The target is alcohol dehydrogenase 2 from Pseudomonadota.

Target sequence: MGATAFQKGLGGMHALAHPIGALFDSHHGMTNATLMPYVLAFNQSAIEQRIARLAAYMGLPDASFEGFLQFVLRLRALVGVPHTLGELGVDATRSDEIAEMAVQDPSAGGNPIRFDLSAAKQILAKAFAGVIG

Starting nanobody, numbered sequentially along the chain: EVQLVESGGGLVQPGGSLRLSCAASGFTQSIDVMAWFRQAPGKEREFVAESNKRGKPVYGASVVGRFTMSRDDSKNTVYLQMNSLRAEDTAVYYCAALRLIGGGKYEVYWGQGTLVTVSS

Folding the sequences together gives this model.
């Protein structure tokens, strides 16, 4: 999979994963994987066609953004990635602190959609609720 | 209860072929996706293939072009045809079944595994 180029397009995921790792001593890769579907959904309008082309390249039977998102969700479940940040061990009461740290993170500028405090809070809210999209 | 039983593993020479089977039983709800994973000694489980009911299977990069996944709905069985086998294909091969339970969360069932050894 062309994971390196794809991951660079999700600056918000990395920007959130850094403070979560620092505050809760969580594994960075596991934290990224937990956040990924929520960050994908947040960025959908900016990346939909790029993701659909990636899905087609991978040979997904549904070569669309939704097909890719479902593939990510299945792969996460198979390797034991938690569905929500709460299941990962992140304290939801510190959500504002995490968001403030994330928007100052060097990776924040690499997100397809402007990654400001509102964006960080929206992504975190969905990731704690377990609601994709 | 859902049970997944893999079979067809064994010893084969490089360049050879094997066909693995995974028989599913005991489920009361439909299974959305069936998958194959493998685990070589000392390594993490590696994605091999998956198939839903509607589309072509998806393959991991290390096996694409050499492995083919298929299914026989009349027997509740999925297959993995493994051709052009290499020493690095040596692993325990696991079947998995995934059911979407809502909100993007999947429930996962695993089989016990079947050993494939590729050695001259």
């Amino acid at each position: 999979m062309g994971a390196t180029a794809f991951q660079k397009g999700l600056g918000g995921m990395h920007a959130l994963a850094h403070p979560i790792g620092a505050l809760f001593d969580s594994h960075h890769g596991m934290t990224n994987a937990t956040l990924m579907p929520y960050v994908l959904a947040f960025n959908q309008s900016a990346i939909e066609q790029r993701i659909a082309r990636l899905a087609a390249y991978m040979g997904l039977p549904d070569a669309s953004f939704e097909g890719f998102l479902q593939f990510v969700l299945r792969l996460r479940a198979l390797v034991g990635v938690p569905h929500t940040l709460g299941e990962l061990g992140v304290d939801a009461t510190r959500s504002d602190e995490i968001a403030e740290m994330a928007v100052q993170d060097p990776s924040a500028g690499g997100n397809p959609i402007r990654f400001d405090l509102s964006a960080a809070k929206q992504i975190l809210a969905k990731a704690f609720a377990g609601v994709i999209g | 209860e859902v049970q997944l039983v893999e079979s067809g593993g064994g010893l084969v020479q490089p360049g050879g072929s094997l066909r693995l089977s995974c028989a599913a039983s005991g489920f009361t709800q439909s299974i959305d996706v069936m998958a194959w994973f493998r685990q070589a000694p000392g390594k993490e489980r590696e994605f091999v293939a998956e198939s839903n009911k509607r589309g072509k299977p998806v393959y991991g990069a290390s096996v694409v072009g050499r492995f083919t996944m298929s299914r026989d709905d009349s027997k509740n069985t999925v297959y993995l045809q493994m051709n052009s086998l290499r020493a690095e294909d040596t692993a325990v091969y696991y079947c998995a079944a995934l059911r979407l339970i809502g909100g993007g969360k999947y429930e996962v069932y695993w089989g016990q595994g079947t050993l494939v050894t590729v050695s001259s």

All structures here are computed rather than measured, so read every effect on binding as a prediction.

The first mutant carries G104S in the nanobody's CDR3, where the glycine only grazes the target's L73, H83 and I132. It ranks lower than the starting design, which remains the parent sequence. The serine hydrogen-bonds to the target's G130 backbone and rests against I132, but contacts with V79, F71 and L60 disappear elsewhere. The local gain may come at the cost of shifting the whole binder.

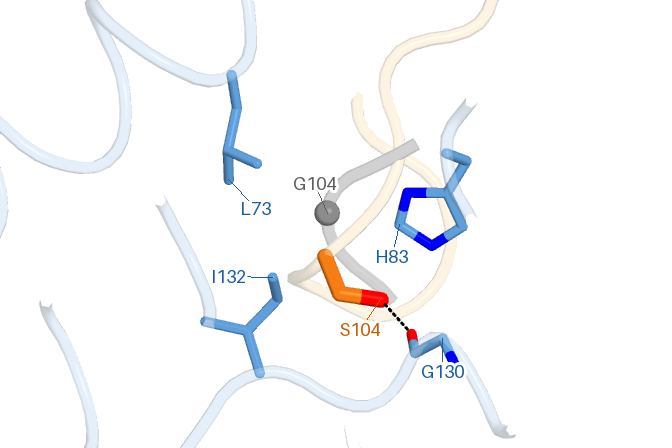
G104S near target L73, H83, G130 and I132, with the old side chain in gray, the new one in orange and target residues in blue. In every panel, a dashed line is a polar contact in that particular model; the text follows the consensus of the predictions, so the two can differ.

V108M changes a CDR3 valine that lies against the target's A77 and L78. The modelled interface deteriorates sharply, and no reliable binding arrangement emerges. Methionine is also hydrophobic, but it is longer and more flexible, and may not fit where the compact valine does.

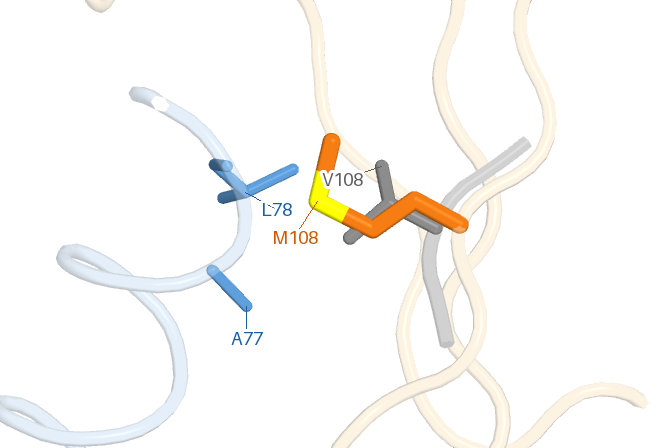
V108M beside target A77 and L78.

In CDR2, E50 touches the target's F71 and R74 and forms a salt bridge with that arginine. The change E50L is predicted to impair binding severely. The mutant cannot be placed with confidence, probably because leucine offers nothing to balance the positive charge of R74.

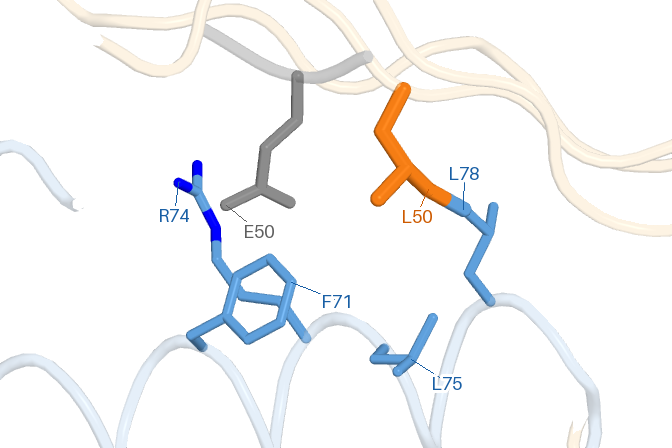
E50L with target F71, R74, L75 and L78.

G103E replaces a CDR3 glycine whose backbone hydrogen-bonds to the target's H83. The ranking is essentially unchanged, and the parent sequence is kept. The glutamate loses that bond and only brushes H83, G130, V131 and I132, suggesting that the position has room for a side chain and that the bond is dispensable.

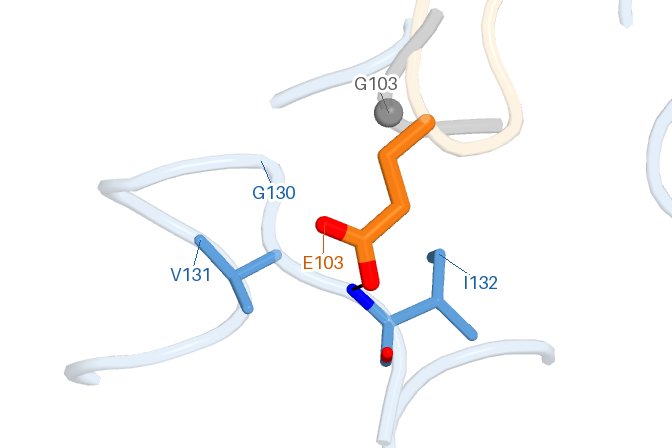
G103E near target G130, V131 and I132.

The next mutant combines N52A in CDR2 with L100F and K105D in CDR3. N52 and L100 make only glancing contact with the target's P61 and Q70, respectively, while K105 lies against H83 and forms a salt bridge with E87. Together the changes are expected to reduce affinity greatly, and the model finds no convincing complex. Putting aspartate near the negative E87 is a plausible cause, but the effects cannot be separated.

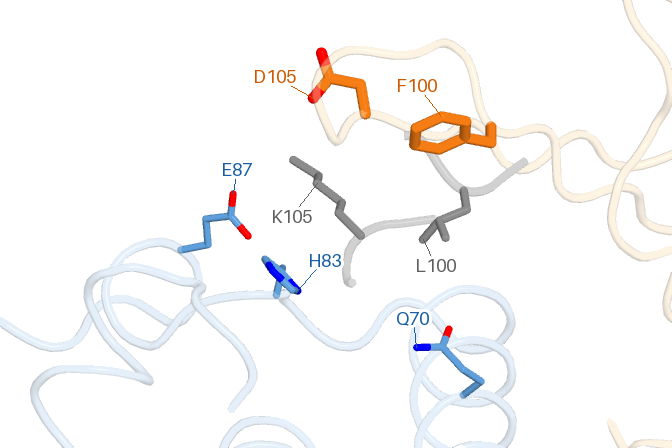
L100F and K105D laid onto the earlier design's pose, with target Q70, H83 and E87.

Y106 in CDR3 hydrogen-bonds to the target's Q70 and leans on L73 and R74 in the same helix. Y106F, which removes just the hydroxyl, ranks far lower. No dependable placement remains even though the ring is preserved, which points to an important role for the bond to Q70.

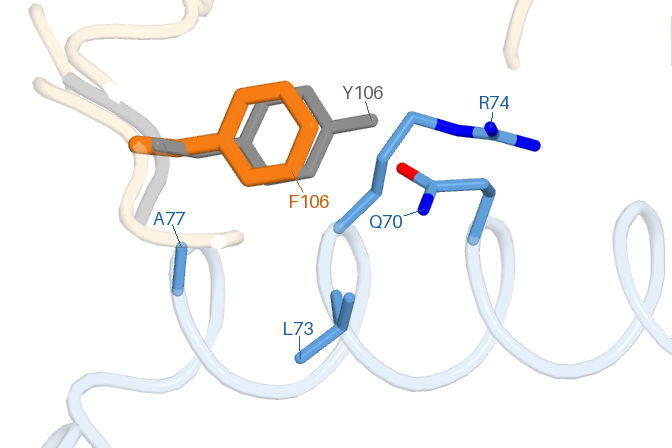
Y106F with target Q70, L73, R74 and A77.

V33Y enlarges a CDR1 residue that contacts the target's R74. The modelled interface improves, and this mutant becomes the parent sequence. Tyrosine keeps the contact and adds a hydrogen bond to R74. It probably suits arginine because it offers both a broad, flat surface and a polar group.

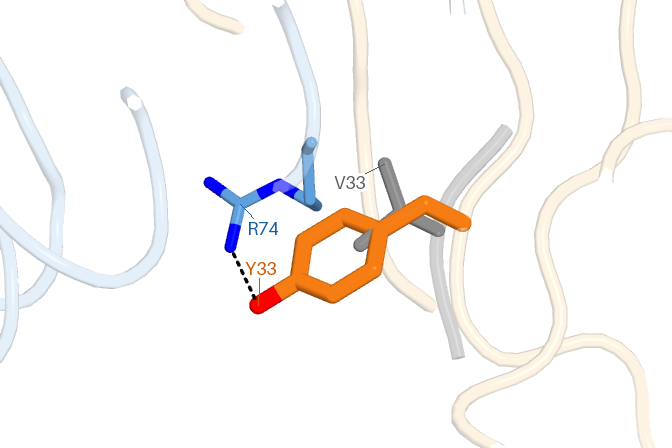
V33Y beside target R74.

On this new parent sequence, Y106A cuts the tyrosine that meets the target's Q70, L73 and R74 down to a methyl group. This is predicted to diminish binding drastically. The model gives no trustworthy complex, consistent with losing both the hydrogen bond and the ring's coverage of the helix.

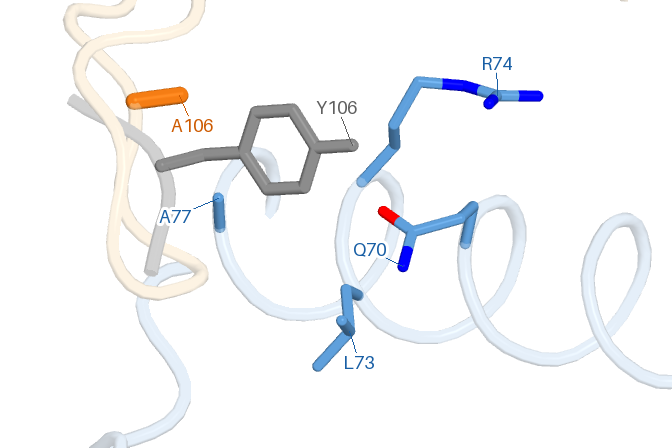
Y106A with target Q70, L73, R74 and A77.

Y33E, E50Q and the CDR3 change L98W arrive together, all around the target's R74. In the parent sequence, Y33 hydrogen-bonds to it, E50 pairs with its charge and touches F71, and L98 contacts both it and L78. The mutant ranks lower and is set aside.

E33 and Q50 scarcely reach R74, while W98 keeps the leucine's contacts and adds a hydrogen bond to the R74 backbone. The binder's D32 now supplies a salt bridge to R74 and its N52 meets the target's P61, but contacts with L75 and L60 are lost. The rearranged network seems a poor substitute for the old one, though no single change can be blamed.

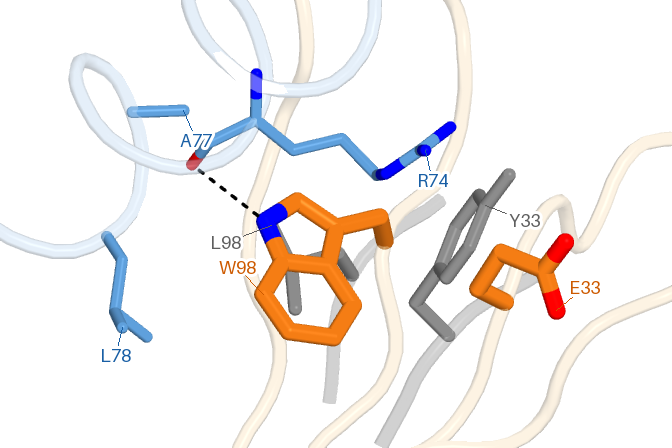
L98W and Y33E with target R74, A77 and L78.

The binder's V58, in CDR2, touches L60 in a target loop. V58F is predicted to boost binding and is carried forward alongside Y33. The phenylalanine spreads across the target's G59, L60, P61 and F71, although the framework residue F47 loses contact with L75. The larger ring likely covers a hydrophobic patch that valine leaves mostly open.

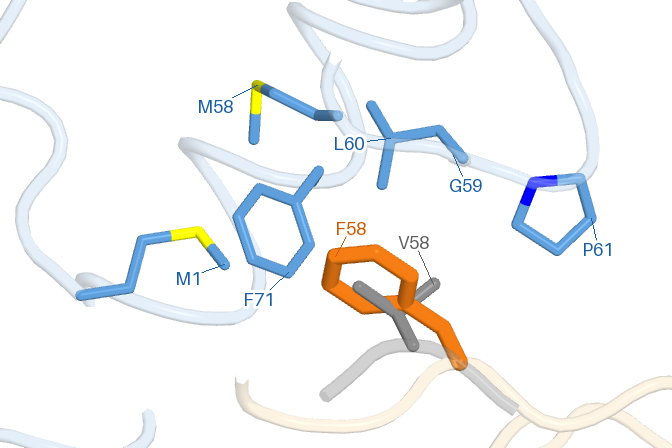
V58F with target M1, M58, G59, L60, P61 and F71.

Y106R puts a long, positive side chain in place of the tyrosine contacting the target's Q70, L73 and R74. Against the updated parent sequence, it ranks much lower, and its position on the target is uncertain. Arginine can donate hydrogen bonds, but it lacks an aromatic ring and may be repelled by R74.

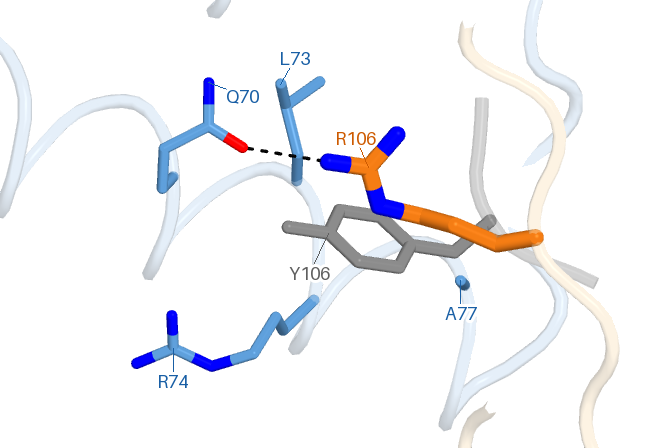
Y106R with target Q70, L73, R74 and A77.

Y106L exchanges the same tyrosine, with its bond to Q70 and contacts with L73 and R74, for an aliphatic residue. The modelled interface deteriorates badly. Leucine still meets the target's L73 and R74 and also reaches A77, and the binder's E50 gains contact with R74, but the Q70 bond is gone. Hydrophobic contact alone appears insufficient here.

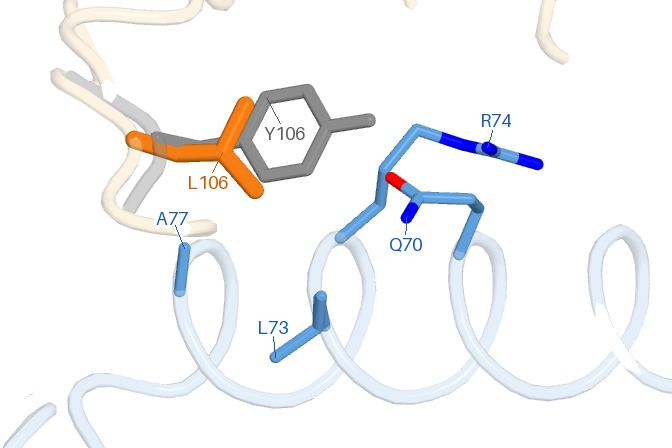
Y106L with target Q70, L73, R74 and A77.

Y33R replaces the CDR1 tyrosine that lies against the target's R74 and hydrogen-bonds to it. Affinity is expected to fall steeply, and no credible arrangement is found. Repulsion between the two arginines is the likely reason.

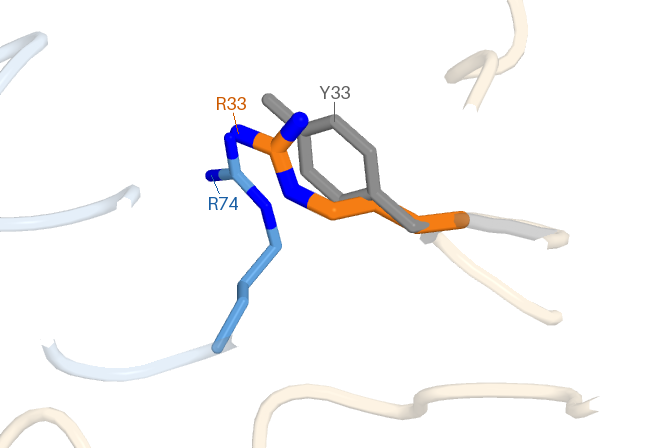
Y33R laid onto the earlier design's pose, beside target R74.

Y106D introduces a negative charge where tyrosine engages the target's Q70, L73 and R74. The change is predicted to impair binding heavily, leaving no well-defined complex. Although aspartate could attract R74, it is probably too short to reach Q70 and too polar to cover L73.

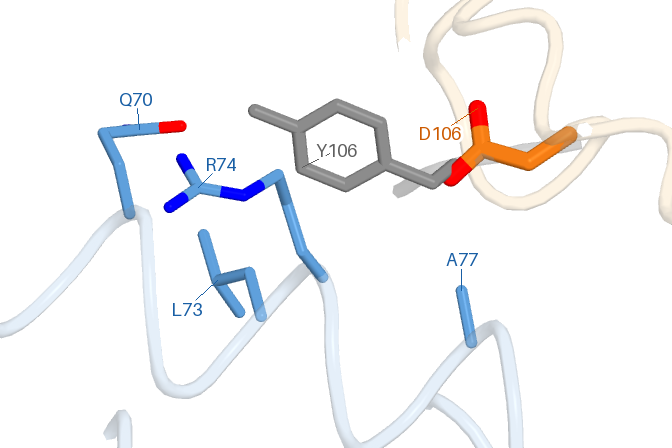
Y106D with target Q70, L73, R74 and A77.

G103N, G104A and Y106W alter CDR3 together. Beforehand, the G103 backbone bonds to the target's H83, G104 skims L73, H83 and I132, and Y106 bonds to Q70 while resting on L73 and R74. The combination is expected to enhance affinity and becomes the parent sequence.

N103 makes a hydrogen bond to Q70 through its own backbone and another to the backbone of I132, and A104 settles against I132. W106 preserves the tyrosine's contacts, including the Q70 bond, plausibly because tryptophan also joins an aromatic ring to a hydrogen-bond donor. The gain comes despite losing the Y33 hydrogen bond to R74 and the K105 salt bridge with E87, and it cannot be credited to any one change.

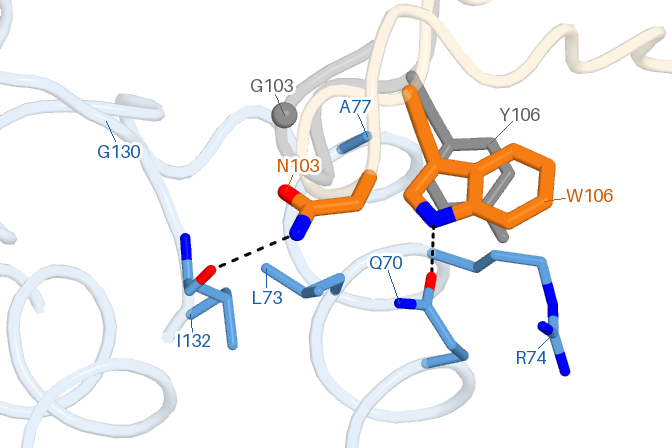
Y106W and G103N with target Q70, L73, R74, A77, G130 and I132.

This mutant is the best design overall. With V33Y, V58F, G103N, G104A and Y106W, it ranks far higher than the start, and its interface is predicted with confidence.

Final sequence: EVQLVESGGGLVQPGGSLRLSCAASGFTQSIDYMAWFRQAPGKEREFVAESNKRGKPFYGASVVGRFTMSRDDSKNTVYLQMNSLRAEDTAVYYCAALRLIGNAKWEVYWGQGTLVTVSS

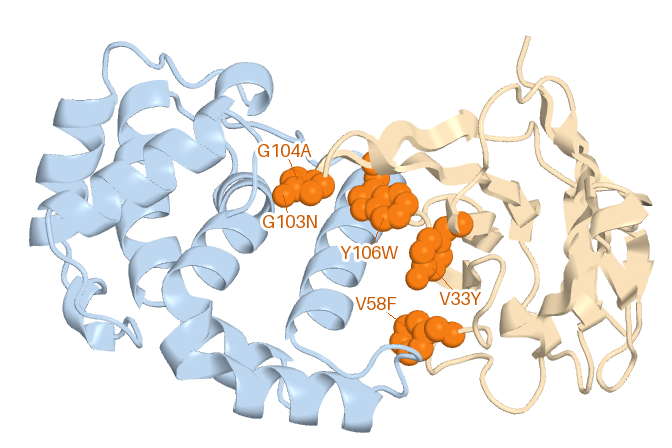
The final complex, with the target in pale blue, the binder in pale orange and side chains that differ from the start as orange spheres.

The predictions favor a binder built around the target helix running from Q70 to V79. At binder position 106, they call for an aromatic residue that can hydrogen-bond to Q70 while covering L73 and R74: tyrosine, or tryptophan with the accompanying CDR3 changes. The target's R74 is best served by glutamate at binder position 50 and tyrosine at 33, and the patch around L60, P61 and F71 by phenylalanine at 58.

In the final model, the binder's A35, F37, L98, V108 and W110 form a hydrophobic surface against the target's A77, L78 and V79, while its R45 bonds to the backbone of L78 and V79. Near the target's I132, asparagine at 103 and alanine at 104 are favored as part of their combination.

The predictions argue against positive charges facing R74, leucine in place of E50, methionine at 108, serine at 104, and phenylalanine or the tested nonaromatic residues at 106. They also suggest judging a new hydrogen bond by what happens to the rest of the interface.